# Mutating a helical minibinder against a Methylobacterium histidine kinase

The surface covered on this Methylobacterium histidine kinase combined a largely hydrophobic sheet, adjoining helices carrying nonpolar and acidic side chains, and a proline-rich loop. A 63-residue minibinder lay across it with two helices. Every structure and binding outcome here came from computation rather than experiment.

Target sequence: MIWAADQRGHIAYVCREWKEMTGQDTEQACGSGWLDMIHPEDRDFVAKAFMKALAKAASFTMTYRLRSRTSEYIWVRSSAIPSFSPDTSVFLGYLGSLSSGGEHQPTAADAQLDVFNPPEPSPGFEPLSPLDRVADHLMLAHSAAQAARDTVLMQMIEISLFQVGKLLSQQGHATHGGNVH

Starting binder: MSAVERLYEESRESAPEVIDEVGELIERRLSALRSSSSSSSRAQYQLQRLFALLFFLIRLSRR

In silico complex, binder last:
Amino acid sequence: MIWAADQRGHIAYVCREWKEMTGQDTEQACGSGWLDMIHPEDRDFVAKAFMKALAKAASFTMTYRLRSRTSEYIWVRSSAIPSFSPDTSVFLGYLGSLSSGGEHQPTAADAQLDVFNPPEPSPGFEPLSPLDRVADHLMLAHSAAQAARDTVLMQMIEISLFQVGKLLSQQGHATHGGNVH
Amino acid sequence: MSAVERLYEESRESAPEVIDEVGELIERRLSALRSSSSSSSRAQYQLQRLFALLFFLIRLSRR
């Protein structure tokens, strides 16, 4: 289950499973609404750890109690990495994942922050696929089209970005029947 | 309404599903990095590119 937060630490996206787990709609979770789902005893600790990570653009892993839709608190593990624009000069926010059902039950909320060094481009780095390369170029082209203020061109690039996202996701699925027919 | 505008609106209608699917792809790649016990600069770089794509799609869907 993934989530994304902007550069100010406000939740910008949660996956559909969030509503299934918490009963909270995506719009309700956005901003700071997700903090209301954290156990009161863990809330200040988690908020402070997140603010500390945000200030340093540090990656982190946190464990804390999250309120389920049945009002039962469940231990979760939330890991996140910072994201940077294609040129790595601009911090965009966090991409995180959240899971439950670890090997051992925690006894208290915990947080581990690590220095994150964005990987630099290397002559030996190739895109995983041609579609990954297309996505990169389309994102750069969108920024240029936005600066040129051409609405139709921006819309065409945006259509292509959604299409590339769809195609990349289809490549990522392990389907036994779809590849031969 | 122009053909481009129609395609744009159709893309926006499917945007939530595409965003969820890209998010699931990202989660699988994150999980693979953790299980390998070794971090690859290449794999982390490529994950950052998908992450940037996810942010683009979210921003586009919310306009």
């Amino acid at each position: 289950m993934i989530w994304a937060a902007d550069q100010r630490g406000h939740i910008a996206y949660v996956c559909r499973e969030w509503k299934e787990m918490t009963g909270q709609d995506t719009e309700q979770a956005c901003g700071s609404g997700w903090l209301d789902m954290i156990h009161p005893e863990d809330r200040d600790f988690v908020a402070k750890a997140f603010m500390k990570a945000l200030a340093k653009a540090a990656s982190f892993t946190m464990t804390y109690r999250l309120r389920s839709r049945t009002s039962e608190y469940i231990w979760v593990r939330s890991s996140a990495i910072p994201s940077f624009s294609p040129d790595t000069s601009v911090f965009l926010g966090y991409l995180g994942s959240l899971s439950s059902g670890g090997e051992h039950q925690p006894t208290a909320a915990d947080a581990q922050l690590d220095v994150f060094n964005p990987p630099e481009p290397s002559p030996g780095f190739e895109p995983l696929s041609p579609l990954d390369r297309v996505a990169d170029h389309l994102m750069l082209a969108h920024s240029a089209a936005q600066a040129a203020r051409d609405t139709v061109l921006m819309q065409m690039i945006e259509i292509s970005l959604f299409q590339v996202g769809k195609l990349l996701s289809q490549q990522g699925h392990a389907t036994h029947g779809g590849n031969v027919h | 309404m122009s053909a481009v505008e129609r395609l744009y609106e159709e893309s926006r209608e499917s945007a939530p599903e595409v965003i969820d699917e890209v998010g699931e792809l990202i989660e699988r790649r994150l999980s693979a990095l953790r299980s390998s016990s070794s971090s690859s600069s290449r794999a982390q770089y490529q994950l950052q590119r998908l992450f940037a794509l996810l942010f683009f799609l979210i921003r586009l869907s919310r306009r």

Each variant was made from the running best, initially the starting binder, and compared with it. Mutations always refer to the binder.

## 1. S41V + L60R

The predicted verdict on S41V + L60R was detrimental. In binder helix 2, V41 kept target F125 and added P119. Binder R60 formed a salt bridge with target E158 but gave up leucine's contact with H142. The charge may have been a poor trade for that packing, though neither mutation was tested alone.

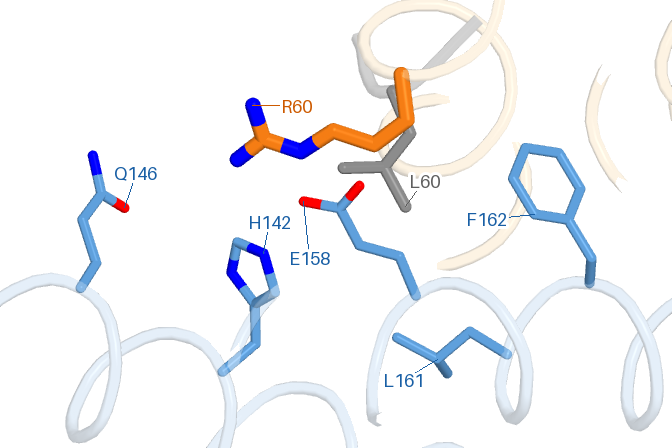
L60R is shown with target H142, E158 and F162, with the old side chain gray, the new one orange and target residues blue. Throughout, dashed lines are the polar contacts of just the one model drawn; some don't hold up in repeat predictions, and the text doesn't count them.

## 2. Q48I + L57V

Built from the running best, Q48I + L57V was the weaker predicted binder. Both sites lay in helix 2. Isoleucine still touched target F116 but could not replace glutamine's hydrogen bonds to the P82 and F84 backbone. The shorter valine kept target F162 and lost L161. Either loss could have mattered.

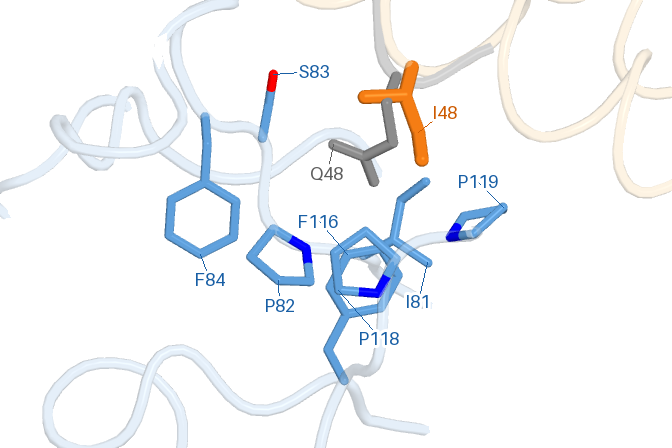
Q48I is shown beside target P82, F84 and F116.

## 3. Y8S + Q44V

Grafting Y8S + Q44V onto the running best left its modelled grip about the same, so neither was kept. In helix 1, serine retained target I159 but lost tyrosine's packing with Q155 and E158 and its hydrogen bond to E158. In helix 2, valine settled against target P119, which glutamine had only grazed, perhaps offsetting the loss.

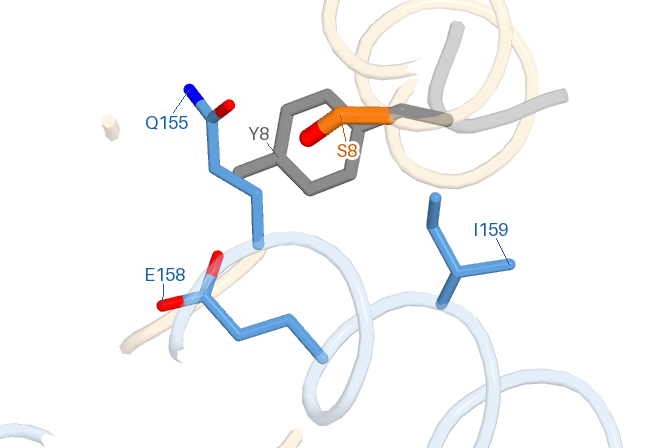
Y8S is shown with target Q155, E158 and I159.

## 4. E27Q + Q46Y

The E27Q + Q46Y variant was predicted to be inconsequential and was not kept. Binder Q27, in helix 1, preserved the contacts with target M1 and I2 and added a hydrogen bond to the I2 backbone. Binder Y46, in helix 2, traded a hydrogen bond to the target E126 backbone for packing against P127 and D132. The added contacts brought no evident net benefit.

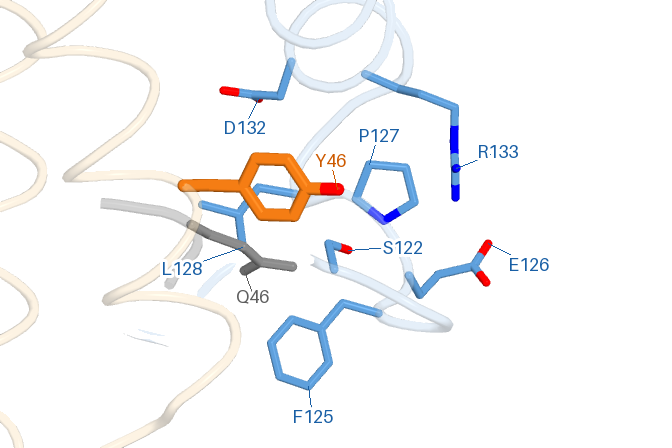
Q46Y is shown near target E126, P127, L128 and D132.

## 5. F55K + L60H

The F55K + L60H variant was modelled as neither stronger nor weaker, leaving the running best in place. In helix 2, lysine abandoned phenylalanine's contacts with target A4, A5 and L92, while histidine kept target H142 and E158 but lost F162. Binder L30 picked up target I81 and G96, possibly compensating, but the contacts did not fully explain this tolerance.

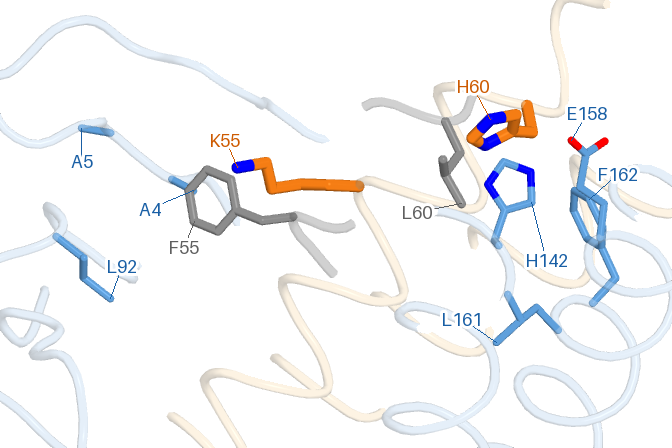
F55K and L60H are shown with target A4, A5, L92, H142, E158 and F162.

## 6. R29I + L53P

Introducing R29I + L53P greatly loosened the predicted grip, and the binder could not be placed reliably. Binder R29 in helix 1 had paired with target D132, and binder L53 had rested on target M139. Isoleucine removed a charge, while proline, lacking a backbone hydrogen bond donor, plausibly disrupted helix 2.

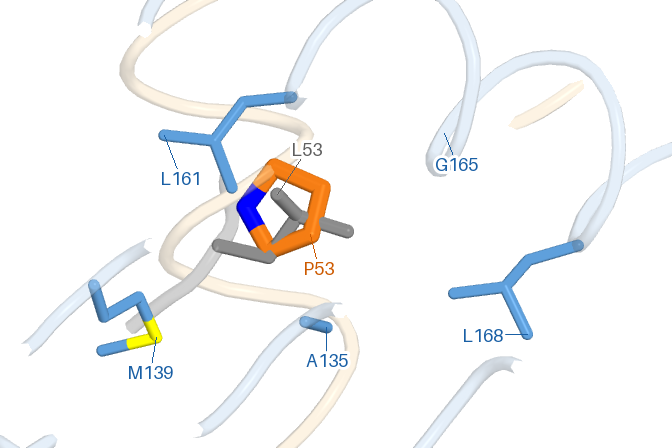
L53P is shown with target A135, M139 and L161.

## 7. L25A + E27Q

For L25A + E27Q, both in helix 1, the computed verdict was detrimental. Alanine touched target S169 in place of leucine's partner L168, while glutamine preserved the contacts with target M1 and I2. Since E27Q had been tolerated in variant 4, lost hydrophobic packing at position 25 seemed the likelier cause, though it was not isolated.

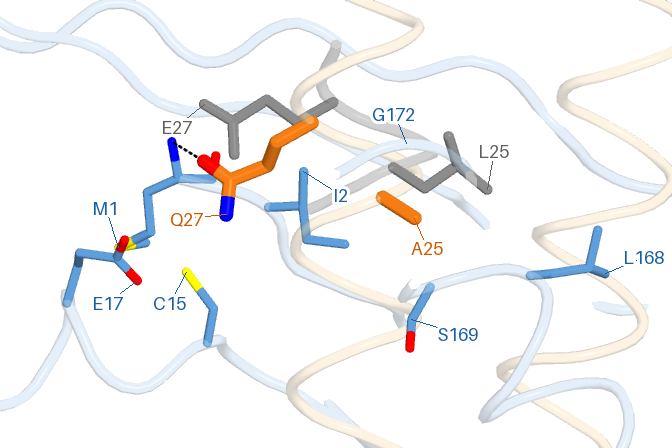
L25A and E27Q are shown with target M1, I2, L168 and S169.

## 8. V22S + S41Y

The V22S + S41Y variant came out as the weaker binder in the prediction. In helix 1, serine hydrogen-bonded to target S169 but lost valine's fit against G165. In helix 2, tyrosine met target P119 instead of F125. Glycine leaves a shallow hollow on a helix, which valine may have filled better, but the shifted loop contact could also have contributed.

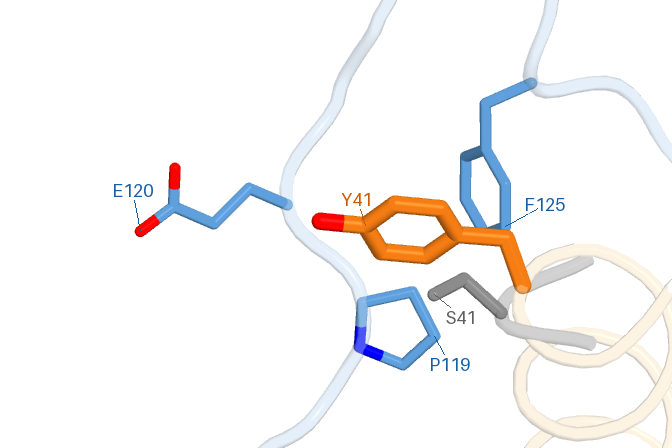
S41Y is shown beside target P119, E120 and F125.

## 9. I19F + F51W

Adding I19F + F51W sharply weakened the expected grip and left no trustworthy bound arrangement. Binder I19 in helix 1 had contacted target Y13, and binder F51 in helix 2 had covered target S83, Y94 and L95. Both replacements were bulkier, so crowding against the sheet was a plausible explanation.

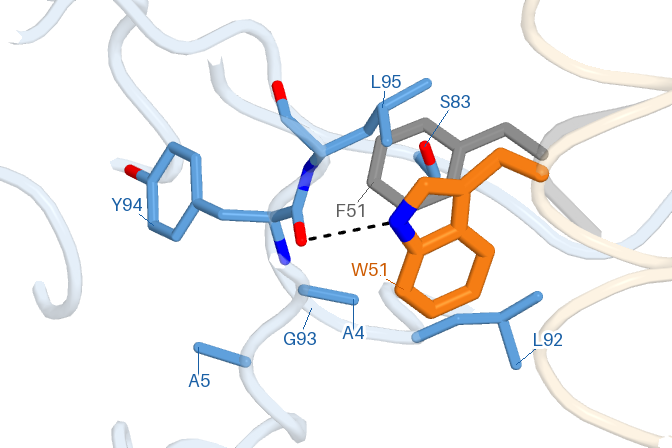
F51W is shown with target S83, Y94 and L95.

## 10. Y8R + I58E

The prediction for Y8R + I58E was strongly detrimental, with the binder's placement too uncertain to read new contacts. Binder Y8 had lain against target Q155, E158 and I159, and I58 in helix 2 against target Y13. Losing the tyrosine had been tolerated in variant 3, so the trouble may have come from introducing charge at one or both packed sites.

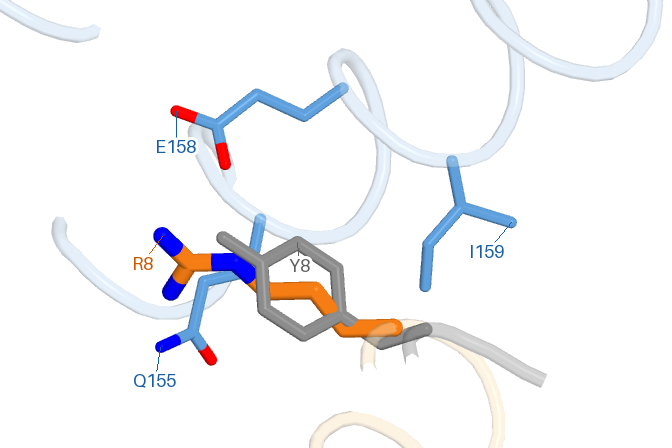
Y8R is shown near target Q155, E158 and I159.

## 11. I19T + R29N

Made from the running best, I19T + R29N was a far weaker predicted binder. In helix 1, threonine still met target Y13 but offered less nonpolar surface, and asparagine lost arginine's salt bridge to target D132. Hydrogen bonds to target S169 and E126 also disappeared elsewhere. Both positions had featured in earlier large setbacks, never alone.

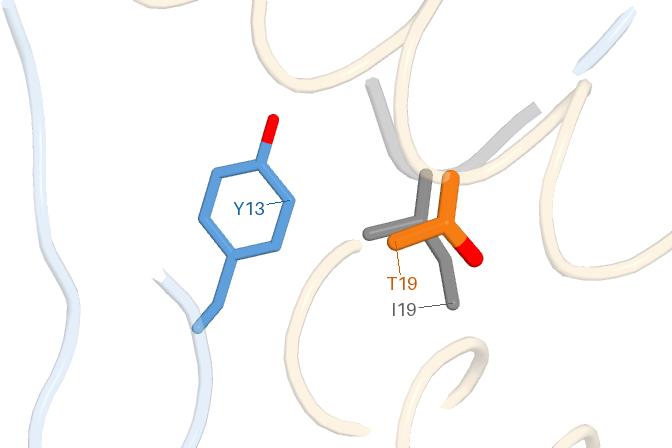
I19T is shown beside target Y13.

## 12. S38D + L54F

Grafting on S38D + L54F improved the modelled grip, and this variant became the running best. Binder position 38, in the connecting loop, made no lasting target contact before or after. In helix 2, leucine had only brushed target I2 and L95, whereas phenylalanine packed against both and Y13. The ring probably filled spare hydrophobic space over the sheet, although a contribution from S38D could not be excluded.

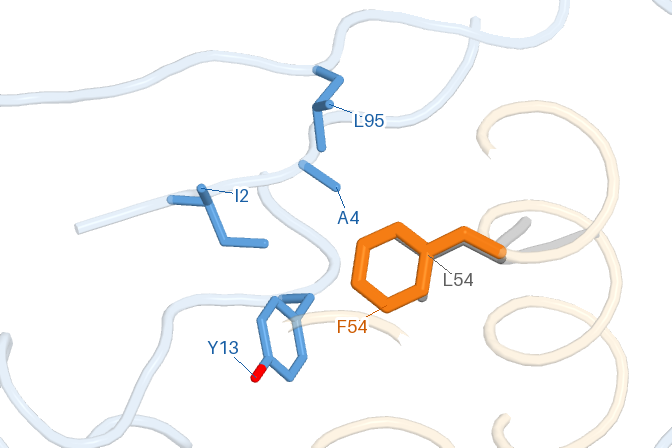
L54F is shown among target I2, A4, Y13 and L95.

## 13. R34E + A52S

Against the new running best, R34E + A52S was computed to be inconsequential and was dropped. In helix 1, glutamate lost only arginine's glancing contact with target S97. In helix 2, serine kept target M139 and added a hydrogen bond to the F84 backbone, perhaps just repaying the cost of taking a hydroxyl out of water.

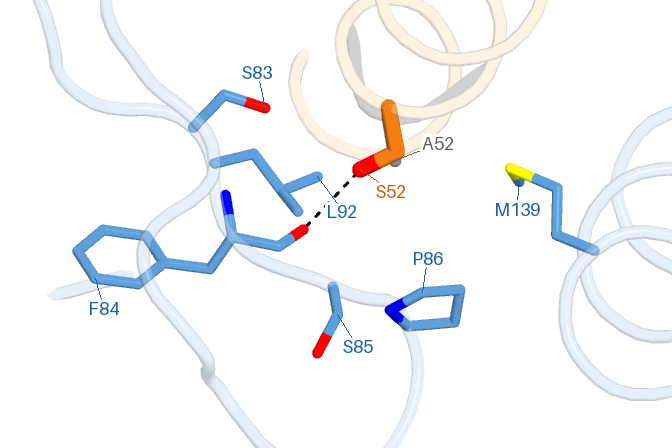
A52S is shown near target F84 and M139.

## 14. Q46R + F51I

The Q46R + F51I variant was the stronger predicted binder and became the running best. In helix 2, arginine exchanged glutamine's contacts with target E126 and L128 for packing against P127 and a salt bridge to D132. Isoleucine kept target L95 but released I81 and S83, which phenylalanine had touched in the previous running best. Charge pairing, an easier fit beside binder F54, or both may have helped.

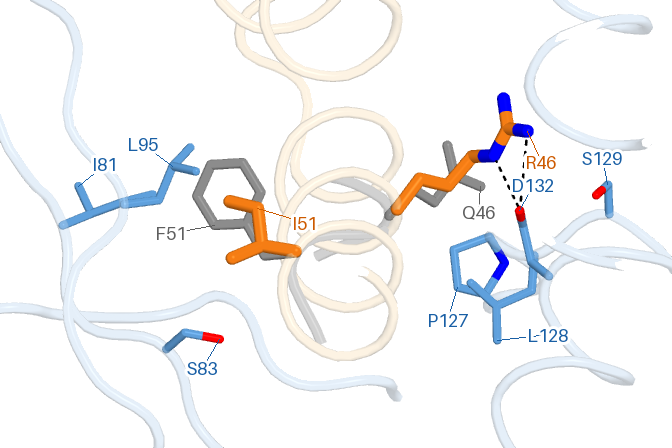
Q46R and F51I are shown with target I81, S83, L95, P127 and D132.

## 15. I26Q + L60V

Putting I26Q + L60V onto the running best greatly loosened its predicted grip. In helix 1, glutamine still reached target L95 but set a polar amide against a hydrophobic partner. In helix 2, valine kept target E158 and F162 while losing H142 and L161. Polarity, shorter reach and valine's lower helix propensity were all possible causes.

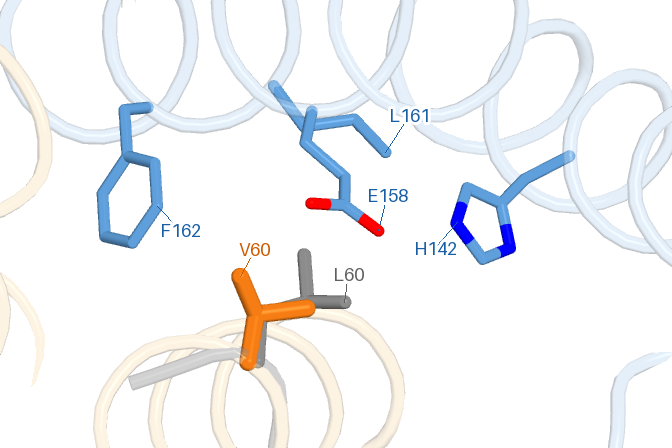
L60V is shown with target H142, E158, L161 and F162.

## The resulting design

Variant 14 was the overall best, carrying S38D + Q46R + F51I + L54F, and was predicted to bind far better than the start.

Final binder: MSAVERLYEESRESAPEVIDEVGELIERRLSALRSSSDSSSRAQYRLQRLIALFFFLIRLSRR

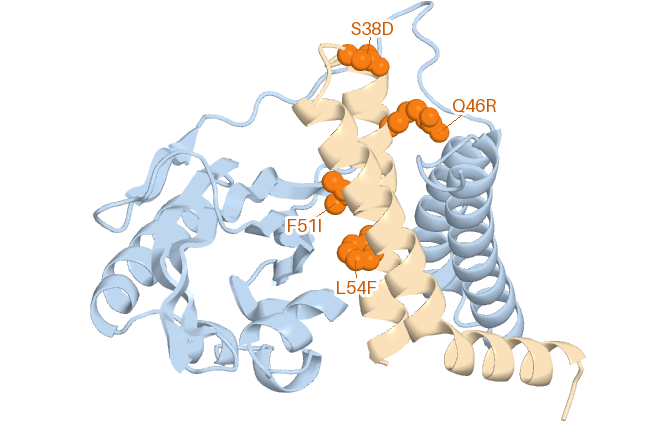
The final complex is shown with the target pale blue, the binder pale orange and side chains that differ from the start as orange spheres.

## What this target wanted

Over the sheet, the predictions favored hydrophobic side chains of well-matched size: binder I19 and I58 on target Y13, binder I26 and I51 on target L95, and binder F54 spanning target I2, Y13 and L95. Along the target helices, they favored nonpolar binder V22, L25, L53, L57 and L60, together covering target M139, H142, L161, F162, G165 and L168. Target acids D132, D136 and E158 were paired with binder arginines 46, 49 and 63, the last two never varied.

The predictions disfavored variants with proline inside helix 2, polar residues at binder 19, 22, 26 or 58, extra bulk at 19 and 51, shortened leucines at 25, 57 or 60, or loss of R29 or Q48. Binder positions 8, 27, 34, 44, 52 and 55 each tolerated at least one replacement. Because mutations always came in pairs, these single-position preferences remained inferences.